Biochemist: The target is an ankyrin repeat domain-containing protein from the Bacteroidota/Chlorobiota group.

Target sequence: MDRKRFLTSSLLGLSSLVVSPILASQRHMLSDEIPIEVIKEFVTAGHNDLDRVQGMLAKRPFLLHSRYDWGNGDYEEAIEGAAHLGRKDIANYLIEQGARVNLFTLTMLGKKDLVIPILEEYPSLIQAQGPHGFSMLHHAKMGGADAQGIFDYLKEKGLETLKF

Starting minibinder: MERPKLSLISAYAAEAEDGDKGVLFMALDRNGRQHYFFIDLDGNLYSSESENGEYDNVTDLKDDYLSFFSKSDLEIIFRILANL

Folding the sequences together gives this model.
């Protein structure tokens, strides 16, 4: 059979609240809200397109901290997309621009002296789930040689899962 | 500026139900639609409209599909594949 079959295990979020639609008044021109499609484009570019990230930030600096919901609470910032694909160039550029840095990004970048003390203090974070369900081990793997020390630490602690 | 027709969103080592190992990757097209692919260790390419379910063998179109990605996206996919 020239077909492959895959099953994904995932935790699906539940919609928890019915919210009354409030129509925006004709005063919505006072809102500096960035359109959701622009946020999606920026977060997408954070995965693979440094030139587009740079160009979009030049036009809209407030995109830097924007977060896209891929569905069911799978929230992602552009720097997190760079992190789980191992794009050190994009991640480092975003850090230079003041992006928030999380444990997964530091793991991919191989910042062992920052990551390991946190995991020793809060061991439950070894099992933390990143964007799309990618584990700490996945991020260490995507960091390659730079993250090898963190990869070995996580394996020694029993983490084998790459994607939850 | 030549934008790729497909933008890589995720890539990871995966194993199909039949035990075939490879890289499962997802990309967005220019319309924001999601496309799922699996490339096995023998270099066969499979595609699907969804992450779960049936993937069709599209190896005959492999060069066309891979040409839709940037060089850096392909380097990520094949680095994962090489480390299996």
């Amino acid at each position: 059979m020239d077909r492959k079959r895959f099953l994904t295990s995932s935790l699906l979020g539940l919609s928890s609240l019915v919210v009354s639609p409030i129509l925006a008044s004709q005063r919505h021109m006072l809102s500096d809200e960035i359109p959701i499609e622009v946020i999606k484009e920026f977060v997408t570019a954070g995965h693979n397109d440094l030139d587009r990230v740079q160009g979009m930030l030049a036009k809209r600096p407030f995109l830097l901290h924007s977060r896209y919901d891929w569905g069911n609470g799978d929230y992602e910032e552009a720097i997190e997309g760079a992190a789980h694909l191992g794009r050190k160039d994009i991640a480092n550029y975003l850090i230079e621009q003041g992006a928030r840095v999380n444990l997964f990004t530091l793991t991919m970048l191989g910042k062992k002296d920052l990551v390991i003390p946190i995991l020793e203090e809060y061991p439950s974070l070894i099992q933390a789930q990143g964007p799309h369900g990618f584990s700490m081990l996945h991020h260490a793997k995507m960091g390659g040689a730079d993250a090898q020390g963190i990869f070995d630490y996580l394996k020694e602690k029993g983490l084998e899962t790459l994607k939850f | 500026m030549e934008r790729p027709k497909l933008s890589l969103i995720s890539a990871y080592a995966a194993e199909a139900e039949d035990g075939d190992k490879g890289v499962l990757f997802m990309a967005l097209d220019r319309n924001g639609r999601q496309h799922y692919f699996f490339i096995d260790l023998d270099g066969n390419l499979y595609s699907s409209e969804s992450e779960n379910g049936e993937y069709d063998n599209v190896t005959d179109l492999k060069d066309d599909y891979l040409s839709f990605f940037s060089k850096s996206d392909l380097e990520i996919i094949f680095r994962i594949l090489a480390n299996l």

Structural biologist: All structures and binding effects here are computed rather than measured.

Biochemist: Would L28F in the binder tighten or loosen its grip?

Structural biologist: Loosen it, by prediction. L28, on the second strand, rests against the target's W70. With phenylalanine, no reliable binding pose emerges, perhaps because the rigid ring fits poorly there. The starting design remains our template, the best so far.

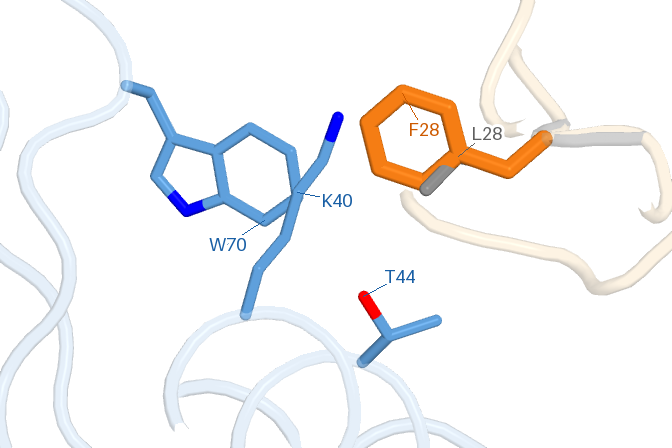
L28F overlaid on the template's pose, with the old side chain gray, the new one orange and target K40, T44 and W70 blue. In every panel, a dashed line is a polar contact in that particular model; the description keeps to bonds found in a majority of the models.

Biochemist: If I drop S10E from the panel, would I miss a better binder?

Structural biologist: Yes, keep it; predicted binding is far better. S10, on the first strand, touches only the target's F134. Glutamate also reaches target H132 and forms a salt bridge with K163. Its length and charge apparently outweigh a lost hydrogen bond between binder I9 and the backbone of target H47. This becomes the template.

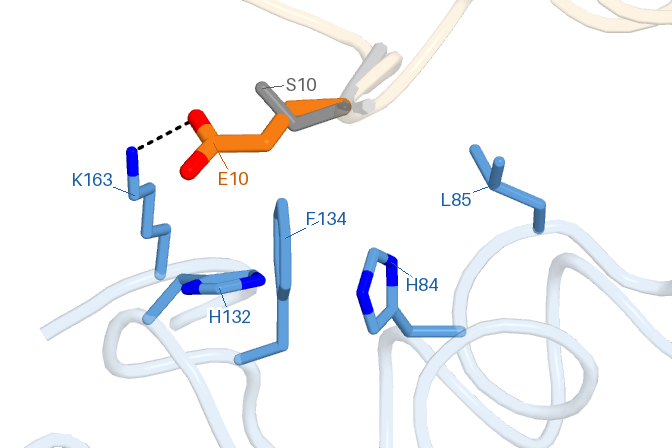
S10E beside target H132, F134 and K163.

Biochemist: Does I80V+N83D retain less affinity than the template?

Structural biologist: Yes, less is predicted. On the second helix, position 80 still meets the target's M142, and 83 still only grazes its K141. Binder Y12 even gains a hydrogen bond to target K163. Valine may fill the space less well, but the contacts don't explain the decline.

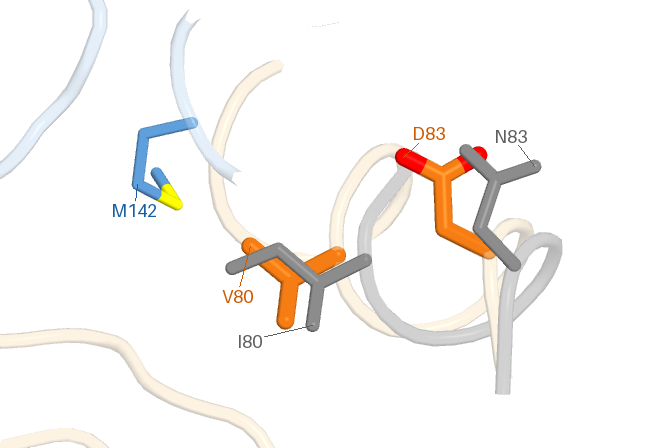
I80V+N83D with target M142.

Biochemist: Would S7N+I9K+E10M strengthen or weaken the hold?

Structural biologist: Weaken it greatly, the prediction says, leaving no trustworthy pose. In the template, S7 skims the target's N48, I9 lies against its H47, and E10 pairs with its K163. Putting a charge at a hydrophobic contact and removing the salt bridge could both hurt.

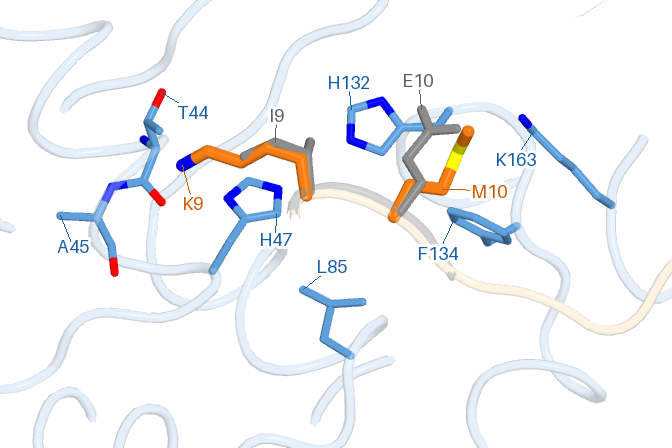
I9K and E10M overlaid on the template's pose near target H47, F134 and K163.

Biochemist: I'm tempted to skip L8Y+E10S. Would that be a loss?

Structural biologist: No, skip it; predicted binding falls sharply, and the pose becomes uncertain. L8, on the first strand, contacts the target's L85 and hydrogen-bonds to its N48 through backbone. Serine at 10 undoes the earlier gain, but the starting design docks with it, so tyrosine's bulk probably adds trouble.

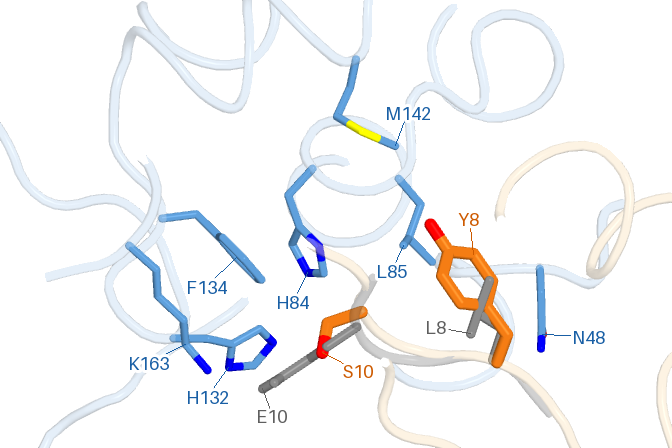
L8Y+E10S overlaid on the template's pose near target N48, L85 and K163.

Biochemist: Does A14E+L24K+D73S hold less affinity than the template?

Structural biologist: No, it is predicted to hold more, and becomes the template. Strand positions 14 and 24 have no stable target contact before or after. On the second helix, S73 keeps aspartate's hydrogen bond to the target's N48, and binder S72 adds another. Small polar groups may suit that amide, though no substitution is isolated.

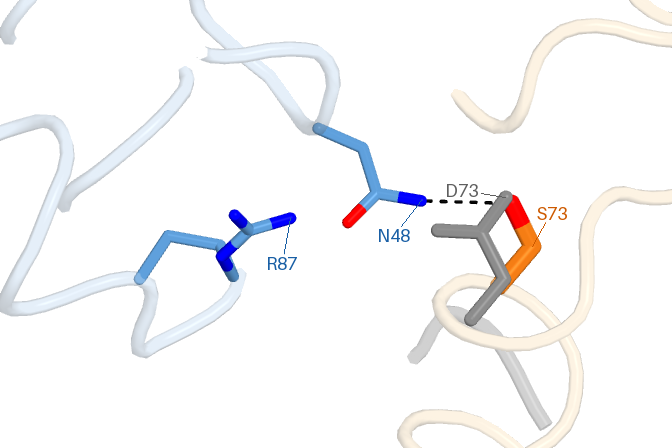
D73S beside target N48 and R87.

Biochemist: Would A11F+Y12F+L28F make the grip tighter or looser?

Structural biologist: Much looser, as modelled, with no dependable pose. A11 brushes the target's H84, L85, F134 and H138, where a ring may lack room. Y12, which lies against target F134 and K163, loses its hydroxyl. L28F is already unfavorable alone, so the others' share is unclear.

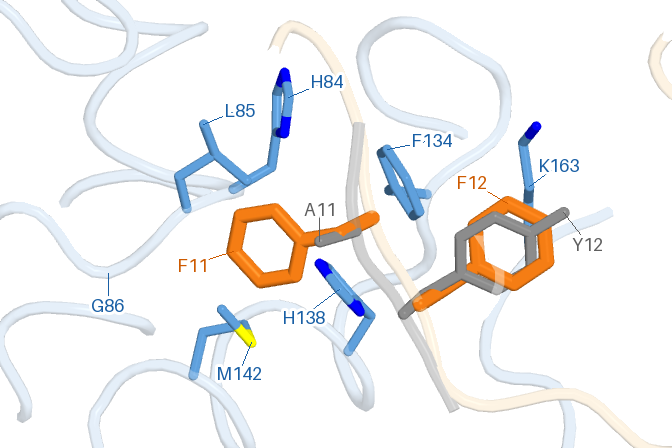
A11F and Y12F overlaid on the template's pose near target H84, F134, H138 and K163.

Biochemist: Would leaving out E10S+K24L+S73N+A82K mean missing a better binder?

Structural biologist: No, computed binding declines steeply, and no convincing pose remains. Template positions 24 and 82 make no lasting target contact. Likelier causes are losing E10's salt bridge to the target's K163 and enlarging S73, which hydrogen-bonds to its N48.

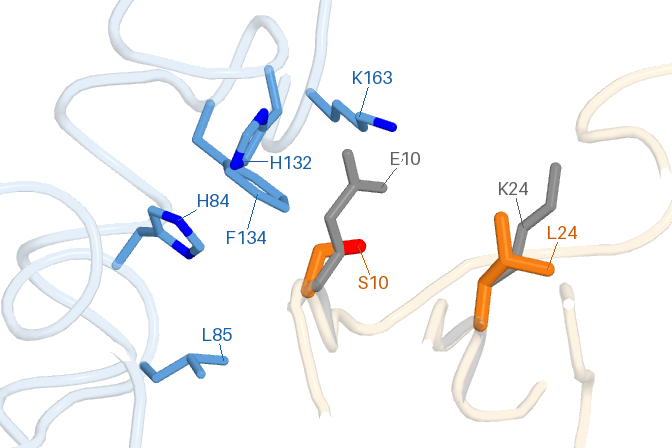
E10S and K24L overlaid on the template's pose, with target H132, F134 and K163.

Biochemist: Does I9Y+S70N keep less affinity than the template?

Structural biologist: Yes, far less is expected, and its placement is unresolved. I9 nestles among the target's T44, H47 and W70, while the binder's loop residue S70 hardly reaches target N48. I suspect tyrosine overfills the isoleucine's space, though both changes come together.

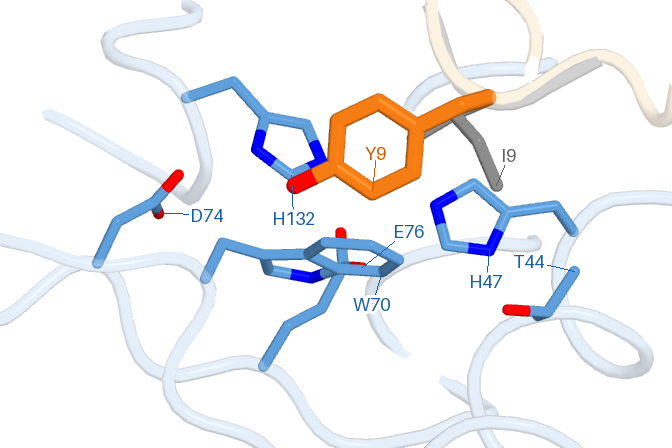
I9Y overlaid on the template's pose near target T44, H47 and W70.

Biochemist: Would E10D+E54D+S73N+I80V tighten or loosen the interaction?

Structural biologist: Loosen it considerably in the prediction, with no credible pose. Aspartate keeps E10's charge but may be too short to reach the target's K163. S73N and I80V also alter contacts with target N48 and M142, so blame is uncertain. The loop residue E54 has no persistent contact to lose.

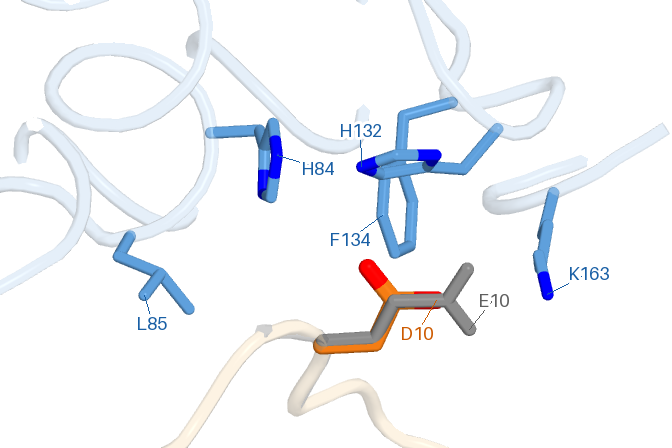
E10D overlaid on the template's pose near target H132, F134 and K163.

Biochemist: Could I drop R3Q+E10M+L28V+I80M without missing an improvement?

Structural biologist: Yes, drop it; modelled binding is weaker. Q3, in the opening loop, still touches the target's R52 without arginine's like charge. V28 and M80 keep contact with target W70 and M142. M10 still lies against target H132 and F134 but cannot form the salt bridge, suggesting that glutamate's charge matters as well as its length.

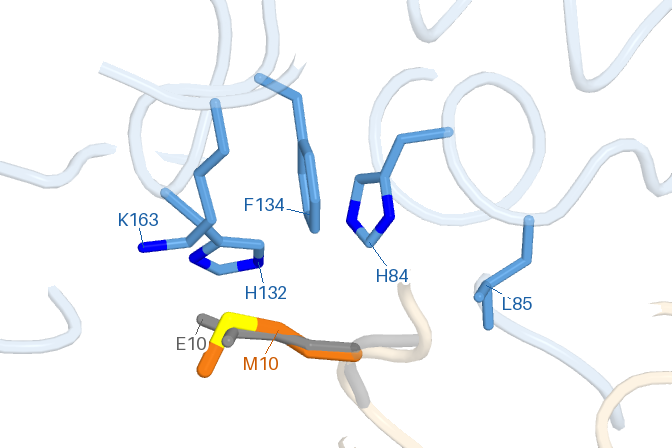
E10M beside target H132, F134 and K163.

Biochemist: Does M1Q+Y36W retain less affinity than the template?

Structural biologist: No, more is predicted, making it the new template. Neither original residue contacts the target consistently. Now Q1 just brushes the target's R52, and W36, on the third strand, grazes its K163. Such faint contacts hardly explain the gain.

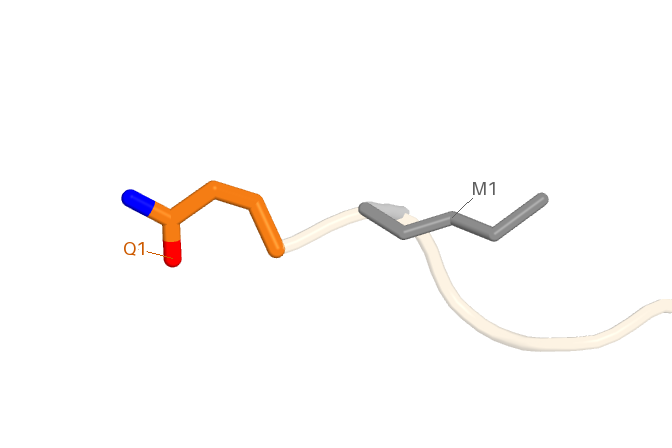
M1Q with the old binder overlaid on the new pose, and no target residue close enough to draw.

Biochemist: Would A13P+L41K+Y46R+N83D tighten or loosen the grip?

Structural biologist: Tighten it, computationally, so all four carry forward. A13, on the first strand, scarcely touches the target's K141 and L162, whereas proline's ring sits against both. Positions 41, 46 and 83 have no regular target contact either way. The added nonpolar contact is a plausible cause, but proline never appears alone.

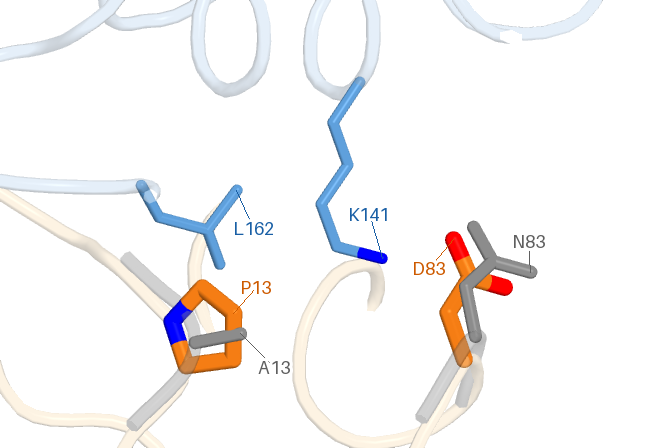
A13P and N83D with target K141 and L162.

Biochemist: I'm inclined to omit L8G. Would I miss a stronger binder?

Structural biologist: No, predicted binding drops heavily, and no pose is well supported. Glycine removes the side chain that meets the target's L85 and may make the strand more flexible. As a lone substitution, it points directly to L8's importance.

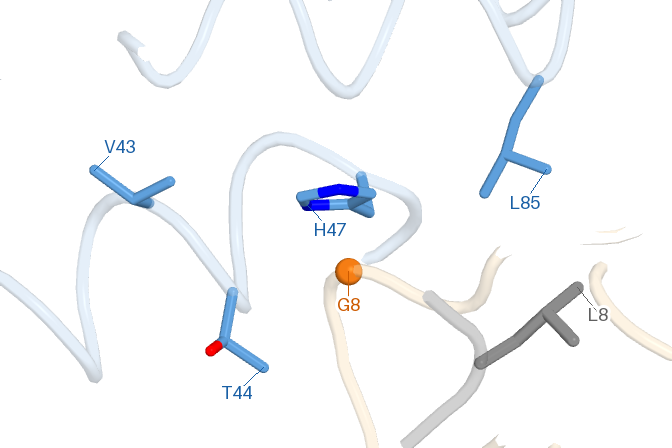
L8G overlaid on the template's pose near target T44, H47 and L85.

Biochemist: Does L8I+I9V+L28A preserve less affinity than the template?

Structural biologist: Yes, much less by prediction. I8 still meets the target's L85. V9 gives up target T44, though it touches W70 and H47 and hydrogen-bonds to the latter through backbone. A28 loses target W70, and binder R3 leaves target R52. Binder R79 gains a hydrogen bond to the backbone of target L85, and binder D83 a salt bridge to target K141, but these apparently cannot offset the lost packing.

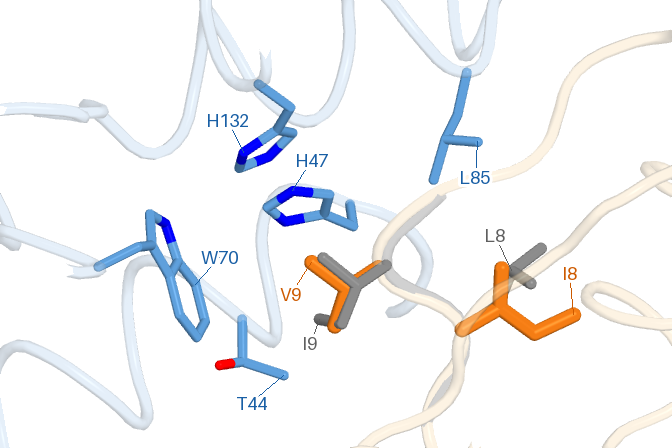
L8I and I9V beside target T44, H47, W70 and L85.

Biochemist: Which design comes out best overall?

Structural biologist: The mutant carrying M1Q+S10E+A13P+A14E+L24K+Y36W+L41K+Y46R+D73S+N83D. Its modelled interface is confident, and it is predicted to bind far better than the start.

Final sequence: QERPKLSLIEAYPEEAEDGDKGVKFMALDRNGRQHWFFIDKDGNLRSSESENGEYDNVTDLKDDYLSFFSKSSLEIIFRILADL

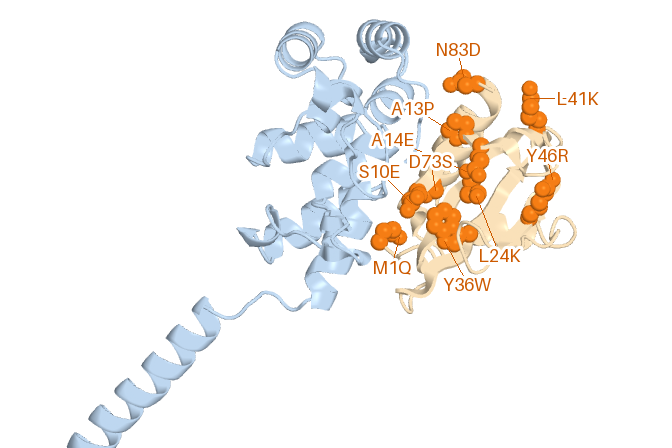
The final complex, with the target pale blue, the binder pale orange and side chains differing from the start as orange spheres.

Biochemist: So what does this target want from a binder?

Structural biologist: The predictions favor a first strand with leucine at 8 against the target's L85, isoleucine at 9 against its T44 and H47, and, most clearly, glutamate at 10, spanning its H132 and F134 to pair with K163. Binder Y12 and E51 also engage that lysine, and proline at 13 appears to suit target K141 and L162. Leucine at 28 covers target W70, and binder R3 meets target R52. On the second helix, serines at 72 and 73 hydrogen-bond to target N48, while isoleucines at 76 and 80 cover target L85, R87 and M142.

The single substitutions argue against glycine at 8, serine at 10 and phenylalanine at 28. More tentatively, the combined mutants disfavor aromatic rings at 8, 9 or 11, lysine at 9, a shortened or uncharged residue at 10, asparagine at 73, and smaller side chains at 9, 28 or 80.